# Side-chain replacements in a minibinder against a bacterial Uma2 family endonuclease

The target was a bacterial endonuclease of the Uma2 family. Its binding site combined strand residues with loops bearing tryptophans and acidic side chains.

Target sequence: MARPLSSKWCGTGQKGATPVVVETAISPRLAEEKWPPQGQWTYEDYKRLPDDGWRYEVIEGELHMAPAPRPKHQEATINLATAMSQFARSKKLGKVYTAPIDVLLHGLASPVQPDVLFIASDRLDIVKEEFIEGPPDLTIEVLSPSNWLDDRRTKFRLYARAGVREYWIVDLERRTIEVFALHGHSFTLLNRYEPGETVRSEVLPDFEIAVEAVCLP

Starting minibinder, 92 residues: SGVTDEDLEEMVREVKEEAEENGLDIPDELFEKLEKYLKELAPILPKKFFEEMRQFLKKAARNLAGASPRFAIFLGQFLKYLANQVEEYKAQ

Predicted structure:
Amino acid sequence: MARPLSSKWCGTGQKGATPVVVETAISPRLAEEKWPPQGQWTYEDYKRLPDDGWRYEVIEGELHMAPAPRPKHQEATINLATAMSQFARSKKLGKVYTAPIDVLLHGLASPVQPDVLFIASDRLDIVKEEFIEGPPDLTIEVLSPSNWLDDRRTKFRLYARAGVREYWIVDLERRTIEVFALHGHSFTLLNRYEPGETVRSEVLPDFEIAVEAVCLP
Amino acid sequence: SGVTDEDLEEMVREVKEEAEENGLDIPDELFEKLEKYLKELAPILPKKFFEEMRQFLKKAARNLAGASPRFAIFLGQFLKYLANQVEEYKAQ
């Protein structure tokens, strides 16, 4: 009845190679053989991934994986998003969203999923029914302790190349928030905030949030 | 640090066994790189970090079991993280 599914992985390079599996019966194997190698992942491939509790992103054709967020990550995300959304709404500045949400960055990511993002009112046309199609004005990534799959370089370069105007890195282990602004094609650090300090944004003028309100002990 | 080469070799062996028990056929090269990078980081590898990492890797091998390439991709990502840590350590 059931044939063994061979998971033999014969790749030898840095990009994963799809193994060749030989069985003689009718094929769920065509589905397995249709997973692309790293460098060739598409949004259509991403959408076929199982709901397995892992978070997935596709950046320049490479699948990136992260474990489900822990409660501390969720709490920081919610505290940020709530404060930022209330401020943006009260000033009619735009809209705030949180992951999970698909952001498509043409030629760069399909998708990326910022933990928190803001889109200015005059750019809300990028918000589509099923995804956001274009760079948010502000993105925030919340780094968890023991985040061993985190590549700070990838998101930093990605968002700058995509034209995200302001980027925040929230480090829950160090309890710091770094705020970067886009200058040309690269980010420049505006400020690094520590406990006892209040974070400010250029994209959201007059917005304030205490480091302690985000990076809980 | 208190994490020995023998501790690291045992942990890599445990992860490899976990992958094999779950039907994963992962190239030996990936496990060799894992062991190499961990040994290079051993002087600064805290015992708490080692225990958390051991459980993280074993859990991934169980959770990403099956015919898909997900565990190999996961391990490749982890190796990139370790390679960056080795690079930073050596730049001191």
């Amino acid at each position: 009845m059931a044939r063994p599914l061979s998971s033999k992985w014969c790749g030898t390079g840095q990009k994963g190679a799809t193994p060749v599996v030989v069985e003689t019966a009718i094929s769920p194997r065509l589905a397995e053989e249709k997973w692309p190698p790293q460098g060739q992942w598409t949004y259509e491939d991403y959408k076929r991934l199982p709901d397995d509790g892992w978070r997935y992103e596709v950046i320049e054709g490479e699948l990136h994986m992260a474990p489900a967020p822990r409660p501390k990550h969720q709490e920081a995300t919610i505290n940020l998003a709530t404060a930022m959304s209330q401020f943006a709404r009260s000033k009619k500045l735009g809209k705030v969203y949180t992951a999970p949400i698909d952001v498509l960055l043409h030629g760069l990511a399909s998708p990326v999923q910022p933990d928190v993002l803001f889109i200015a009112s005059d750019r809300l046309d990028i918000v589509k029914e099923e995804f956001i199609e274009g760079p948010p004005d502000l993105t925030i990534e919340v780094l968890s302790p023991s985040n061993w799959l985190d590549d700070r370089r990838t998101k930093f370069r990605l968002y700058a190349r995509a034209g995200v105007r302001e980027y925040w890195i929230v480090d829950l282990e160090r309890r710091t928030i770094e705020v970067f602004a886009l200058h040309g094609h690269s980010f420049t650090l505006l400020n690094r905030y520590e406990p006892g300090e209040t974070v400010r944004s250029e994209v959201l003028p007059d917005f304030e949030i205490a480091v302690e309100a985000v990076c809980l002990p | 640090s208190g994490v020995t080469d023998e501790d690291l070799e045992e942990m890599v062996r445990e992860v490899k066994e976990e992958a094999e028990e779950n039907g994963l056929d992962i190239p030996d090269e990936l496990f060799e790189k894992l062991e190499k990078y961990l040994k290079e980081l051993a002087p600064i590898l805290p015992k708490k970090f080692f225990e958390e990492m051991r459980q993280f890797l074993k859990k991934a091998a169980r959770n990403l079991a099956g015919a898909s390439p997900r565990f190999a991709i996961f391990l490749g990502q982890f190796l990139k993280y370790l390679a960056n840590q080795v690079e930073e350590y050596k730049a001191q």

All structures and effects described here were computed, not measured, with binding judged from the predicted interface.

The starting binder met the target through helices 3 and 4, which covered a hydrophobic patch around target Trp54 and Met65 and a loop carrying target Trp148 and Leu149. Each mutant was compared with the parent sequence, meaning the best design at that point. Residues belong to the binder unless labelled as the target's.

## The helix 4 edge and the hydrophobic patch

Asn84Tyr replaced a helix 4 asparagine that hydrogen-bonded to target Arg153. The mutant was predicted to bind about as well as the parent sequence and was not kept. Tyrosine preserved the hydrogen bond and lay against target Leu149 and Arg153, but the binder shifted. Asn63 reached target Trp54 and Tyr81 reached target Leu149, while Glu52 and Met53 left target Trp148 and Glu52 lost its bond to target Ser146. These gains and losses may have cancelled.

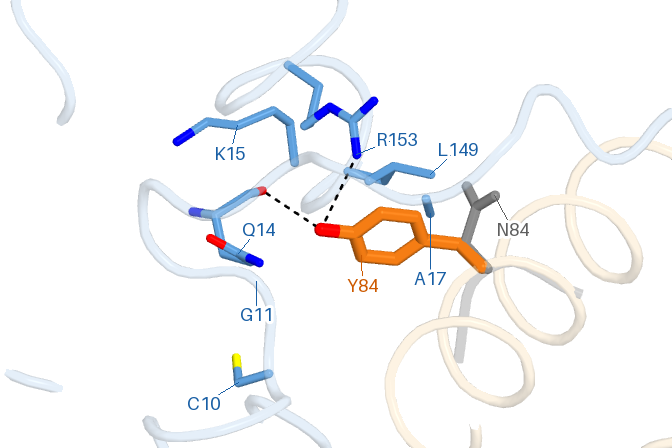
Asn84Tyr near target Leu149 and Arg153, with the old binder laid onto the new pose, the old side chain gray, the new one orange and target residues blue. Throughout, dashed lines are the polar contacts of just the one model drawn; the description keeps to bonds found in a majority of the models.

Leu64Tyr changed a helix 3 leucine that rested on target Trp54 and Met65. On this prediction, the replacement would make binding far weaker. The mutant could not be placed reliably on the target, so its contacts were unknown. A large, rigid ring may not fit the space that leucine occupied.

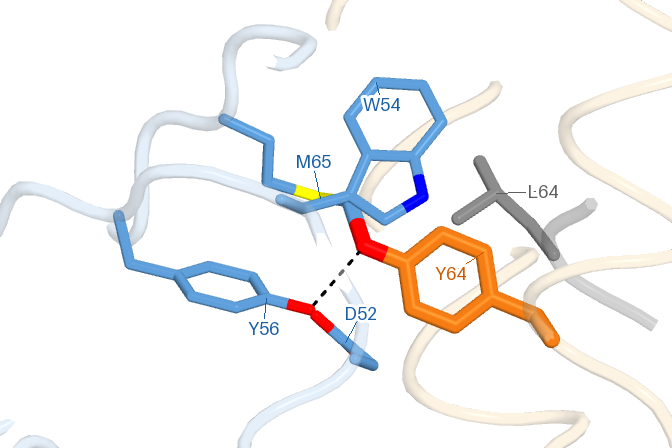
Leu64Tyr with target Asp52, Trp54, Tyr56 and Met65.

Leu64Glu + Tyr81Gly altered the same leucine along with a helix 4 tyrosine that touched target Trp148. Predicted binding worsened greatly, and no dependable binding arrangement emerged. Glutamate would bring charge into a hydrophobic patch, while glycine would remove an aromatic contact and could loosen the helix. Either might have been responsible.

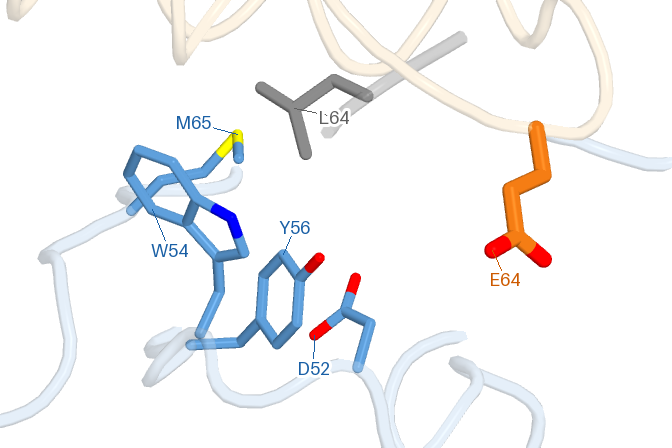
Leu64Glu, with the mutant laid onto the earlier design's pose, near target Asp52, Trp54, Tyr56 and Met65.

## A binder loop and the surface around target Trp54 and Met65

Asp25Thr replaced a loop aspartate that had no consistent contact with the target. One would expect this mutant to bind about as tightly as the parent sequence, which was retained. Threonine also formed no lasting contact, which probably explains why losing the charge mattered little.

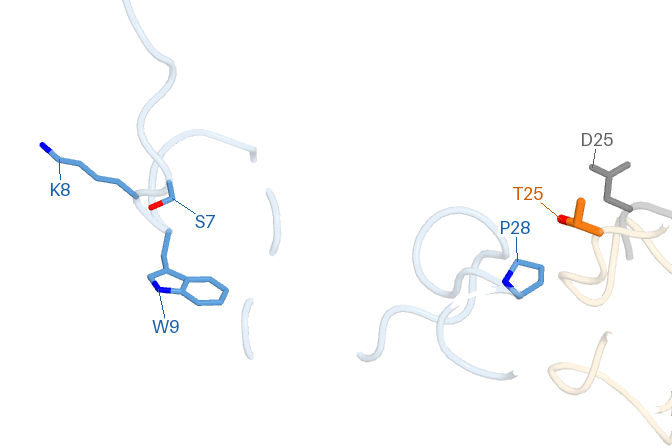
Asp25Thr with target Ser7, Lys8, Trp9 and Pro28.

Ile73Val + Phe74Tyr changed neighbours in helix 4. Ile73 had touched target Gln38, Trp41, Leu63 and Met65, and Phe74 had sat among target Trp54, Met65 and Leu149. In short, the prediction was for worse binding. Valine no longer reached target Trp41, tyrosine kept the partners of phenylalanine, and the binder moved, losing the bond from Glu52 to target Ser146. Reduced packing at position 73 or a hydroxyl in nonpolar surroundings at position 74 could account for the result.

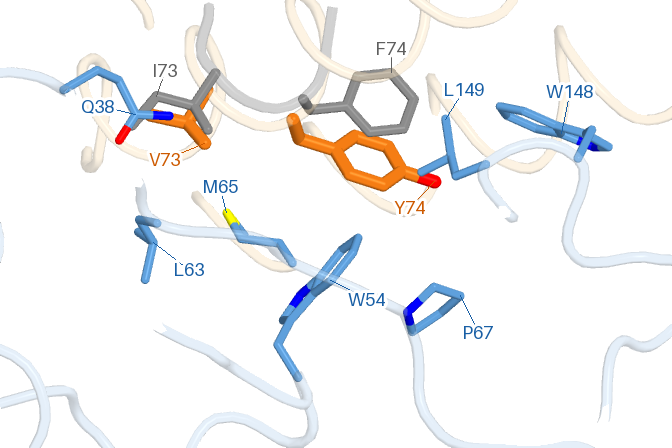
Ile73Val + Phe74Tyr among target Gln38, Trp54, Leu63, Met65 and Leu149.

Asp25Tyr put an aromatic ring at the loop position where aspartate had no regular target partner. The mutant was predicted to be a weaker binder than the parent sequence. Tyrosine did not engage the target consistently either, so the contacts left this outcome unexplained.

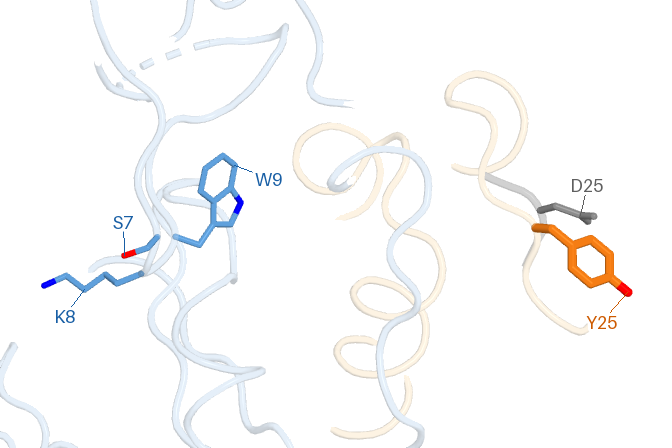
Asp25Tyr with target Ser7, Lys8 and Trp9.

Leu64Pro + Tyr81Asn replaced the leucine facing target Trp54 and Met65 and the tyrosine facing target Trp148. On this prediction, the pair would weaken binding severely. The position of the mutant on the target was too uncertain to assign contacts. Proline lacks the backbone amide hydrogen that a helix uses and may have distorted helix 3, while asparagine offers much less packing surface than tyrosine. Their effects were not separated.

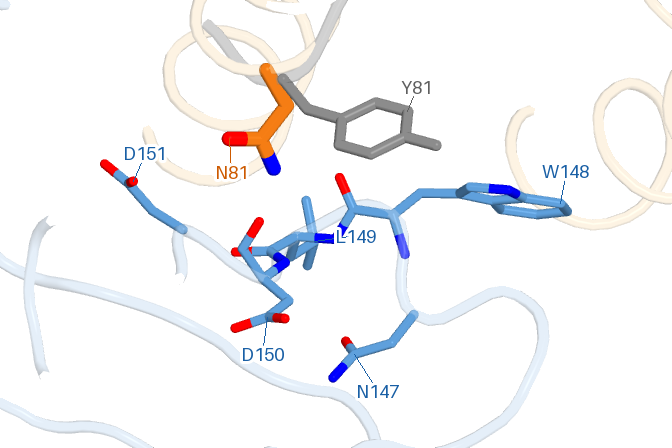
Tyr81Asn, with the mutant laid onto the earlier design's pose, beside the target loop from Asn147 to Asp151.

Phe74Leu exchanged the ring lying against target Trp54, Met65 and Leu149 for a smaller aliphatic side chain. Modelled binding improved, and this mutant became the parent sequence. Leucine kept the same partners, and Asn63 on helix 3 now packed against target Trp54 and hydrogen-bonded to it. Less bulk at position 74 may have let the adjacent helix settle onto the tryptophan while the patch stayed covered.

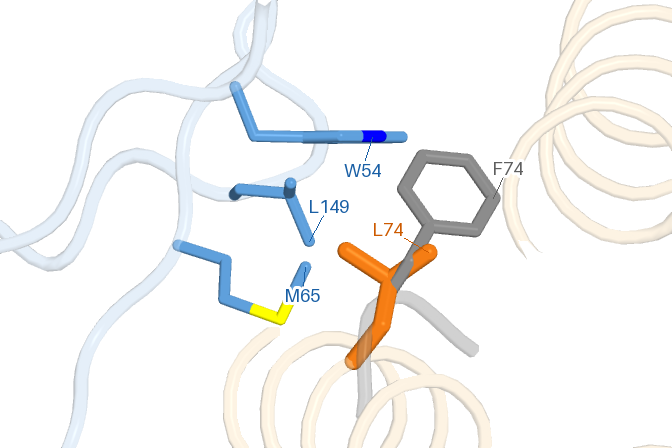
Phe74Leu with target Trp54, Met65 and Leu149.

Asn63Ser shortened the residue that now touched and hydrogen-bonded to target Trp54. One would expect this mutant to bind more tightly than the parent sequence, and Ser63 was carried forward with Leu74. Serine made the same kinds of contact, so these alone did not explain the gain. Its shorter side chain may have formed the bond with less crowding or less loss of mobility.

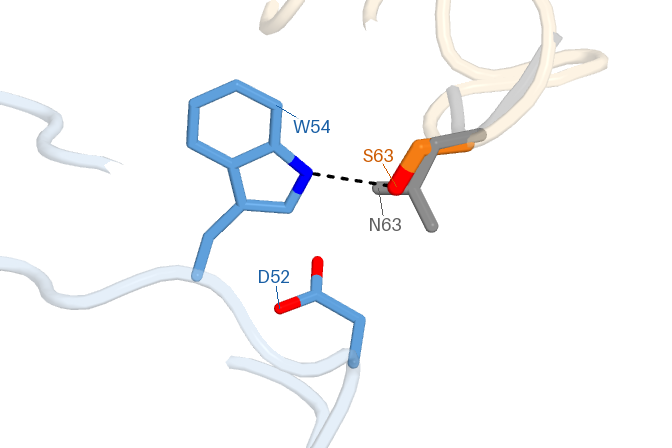
Asn63Ser beside target Asp52 and Trp54.

## Helices 3 and 4, from the target's Trp148 loop to its strands

Phe56Gln replaced a helix 3 ring that packed against target Trp148 and Leu149. In brief, worse binding was expected. Glutamine hydrogen-bonded to target Trp148 and still lay against it, but lost target Leu149. Phe49, Glu52 and Met53 also came away from that tryptophan, although Leu57 reached it. The new polar bond apparently could not make up for the lost nonpolar packing.

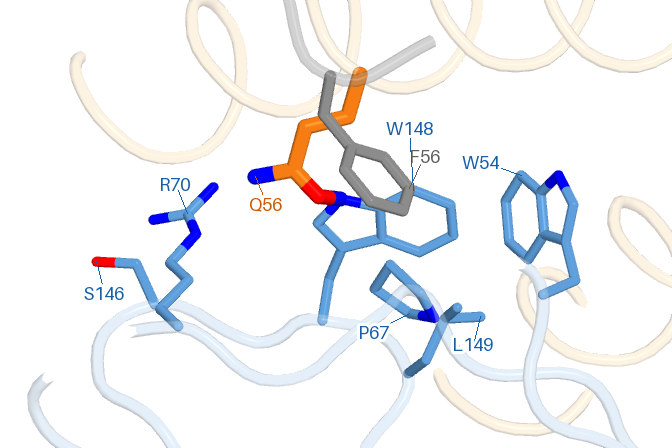
Phe56Gln near target Trp54, Ser146, Trp148 and Leu149.

Leu64Phe + Asn84Asp changed the leucine on target Trp54 and Met65, together with the asparagine that had bonded to target Arg153 in the starting design. Computed binding worsened sharply. Phenylalanine touched the same residues as leucine, aspartate formed a salt bridge with target Arg153, and Gln77 gained contact with target Leu149, none of which explained the loss. Given the result for Leu64Tyr, a poorly fitting ring at position 64 was a plausible cause, though it was not isolated here.

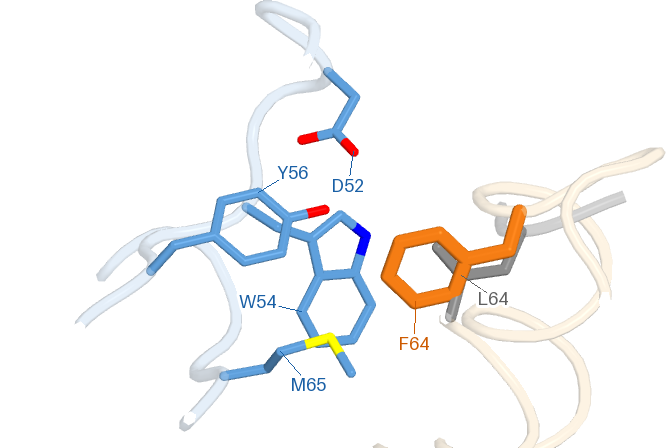
Leu64Phe with target Asp52, Trp54, Tyr56 and Met65.

Arg54Lys exchanged basic residues at a helix 3 position with no persistent target contact. The mutant was predicted to be essentially no different from the parent sequence in binding and was not adopted. Lysine likewise had no regular partner, although Ile73 picked up target Trp41. Conserving the charge outside the contact surface probably disturbed little.

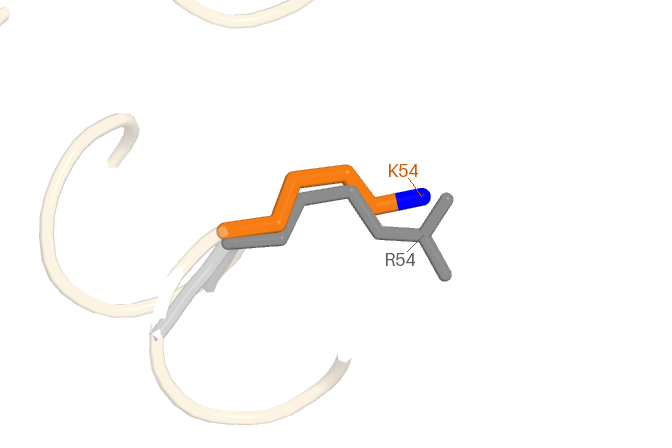
Arg54Lys on the binder, with no target residue near enough to be drawn.

Gln77Thr replaced a helix 4 glutamine that lay along target His64 and Met65 and hydrogen-bonded to the backbone of the latter. On this prediction, the replacement would make binding weaker. Threonine lost those interactions and touched only target Leu149. It was probably too short to span the gap to the strand.

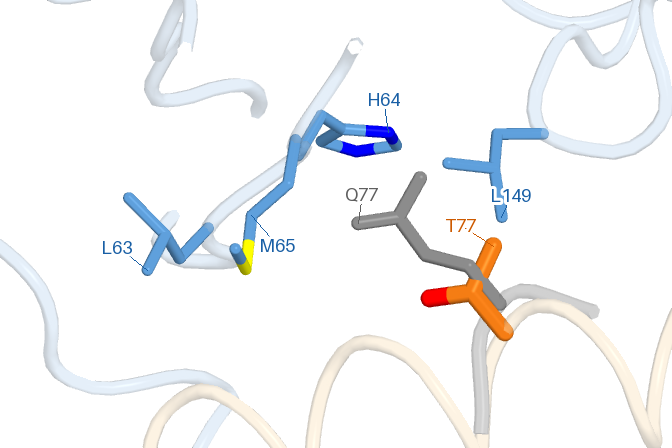
Gln77Thr with target Leu63, His64, Met65 and Leu149.

## The interface rim and its neighbouring helix positions

Phe49Glu + Pro69Gln changed a helix 3 phenylalanine on target Trp148 and a helix 4 proline that had no stable target contact in the parent sequence. Predicted binding improved, and both replacements were carried forward. Glutamate stayed against target Trp148 and added a hydrogen bond to it, glutamine bonded to the backbone of target Pro36, and Gln77 gained packing against target Leu149. Either new hydrogen bond may have helped, but neither replacement was tested alone.

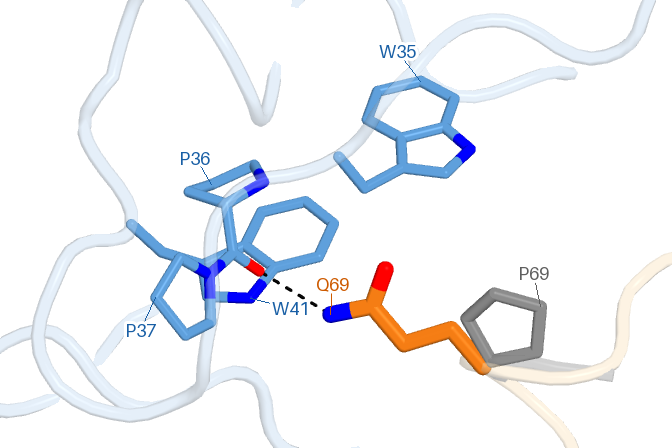
Pro69Gln beside target Trp35, Pro36, Pro37 and Trp41.

Phe56Tyr + Lys80Ser altered the ring then touching target Trp54, Trp148 and Leu149, and a lysine that packed against target Asp151 in a salt bridge. The short version of the prediction was likely worse binding. Tyrosine lost target Trp54, while serine gave up the salt bridge and only grazed target Val22. The binder shifted, and Asp25 paired with target Arg29. Added polarity at position 56, loss of the charge at position 80, or both may have been the cause.

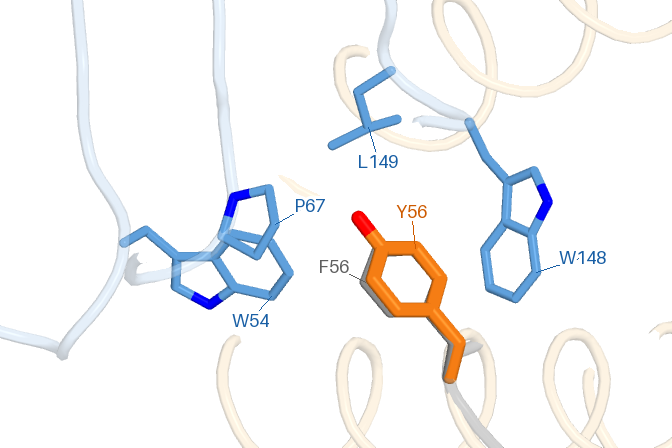
Phe56Tyr, with the old binder laid onto the new pose, near target Trp54, Pro67, Trp148 and Leu149.

Ala60Leu + Arg70Lys replaced an alanine resting on target Trp54 and an arginine that lay against target Pro50, Tyr56 and Met65. The arginine also formed a salt bridge with target Asp52 and a hydrogen bond with target Tyr56. One would expect this mutant to bind far more weakly than the parent sequence. Leucine still touched target Trp54, and lysine kept the polar interactions but packed only against target Met65. The binder moved, drawing Phe56 and Ser63 off target Trp54 and bringing Asn84 to target Asp151 and Arg153. Leucine may have wedged helix 3 away from the tryptophan, and lysine lacks the flat guanidinium surface of arginine, so both could have contributed.

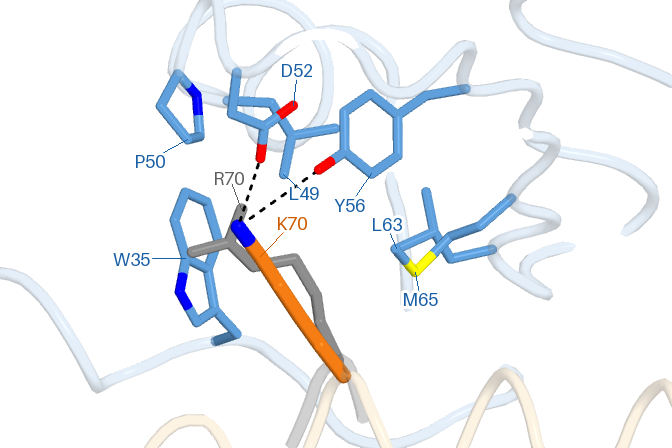
Arg70Lys among target Pro50, Asp52, Tyr56 and Met65.

## The whole interface

The best design carried Phe49Glu + Asn63Ser + Pro69Gln + Phe74Leu. It was predicted to bind far better than the starting design, and its interface was modelled with confidence.

Final sequence: SGVTDEDLEEMVREVKEEAEENGLDIPDELFEKLEKYLKELAPILPKKEFEEMRQFLKKAARSLAGASQRFAILLGQFLKYLANQVEEYKAQ

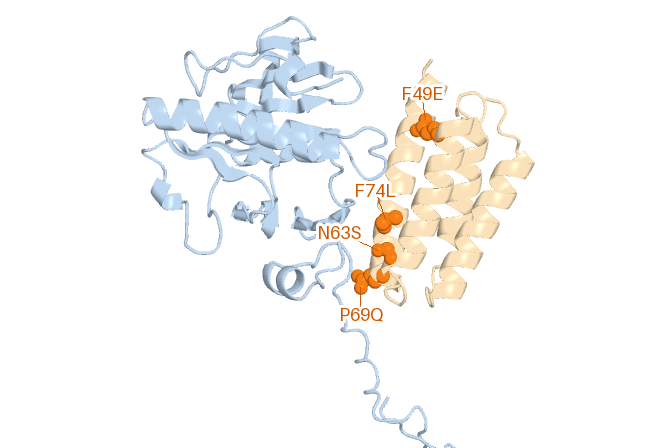
The final complex, with the target pale blue, the binder pale orange and side chains that differ from the start shown as orange spheres.

Over target Trp54 and Met65, the predictions favored side chains of modest size: leucine at positions 64 and 74, with a small hydrogen-bonding serine at 63. Alanine at 60 and isoleucine at 73 also appeared preferable, although each was changed only in a double mutant. At the target's Trp148 loop, they favored a nonpolar phenylalanine at 56, accompanied in the best design by Glu52, Met53, Phe78 and Tyr81.

Around these patches, the predictions favored long polar side chains, most clearly Gln77 reaching the target backbone. Paired replacements also supported Glu49 at target Trp148, Gln69 at target Pro36, and Arg70 and Lys80 opposite target Asp52 and Asp151, respectively. The predictions argued against a ring at 64, added polarity at 56, a shorter side chain at 77 and tyrosine at 25, as well as glutamate or proline at 64 combined with loss of Tyr81. New hydrogen bonds tended to accompany better predicted binding when the packing around target Trp54 and Trp148 stayed intact.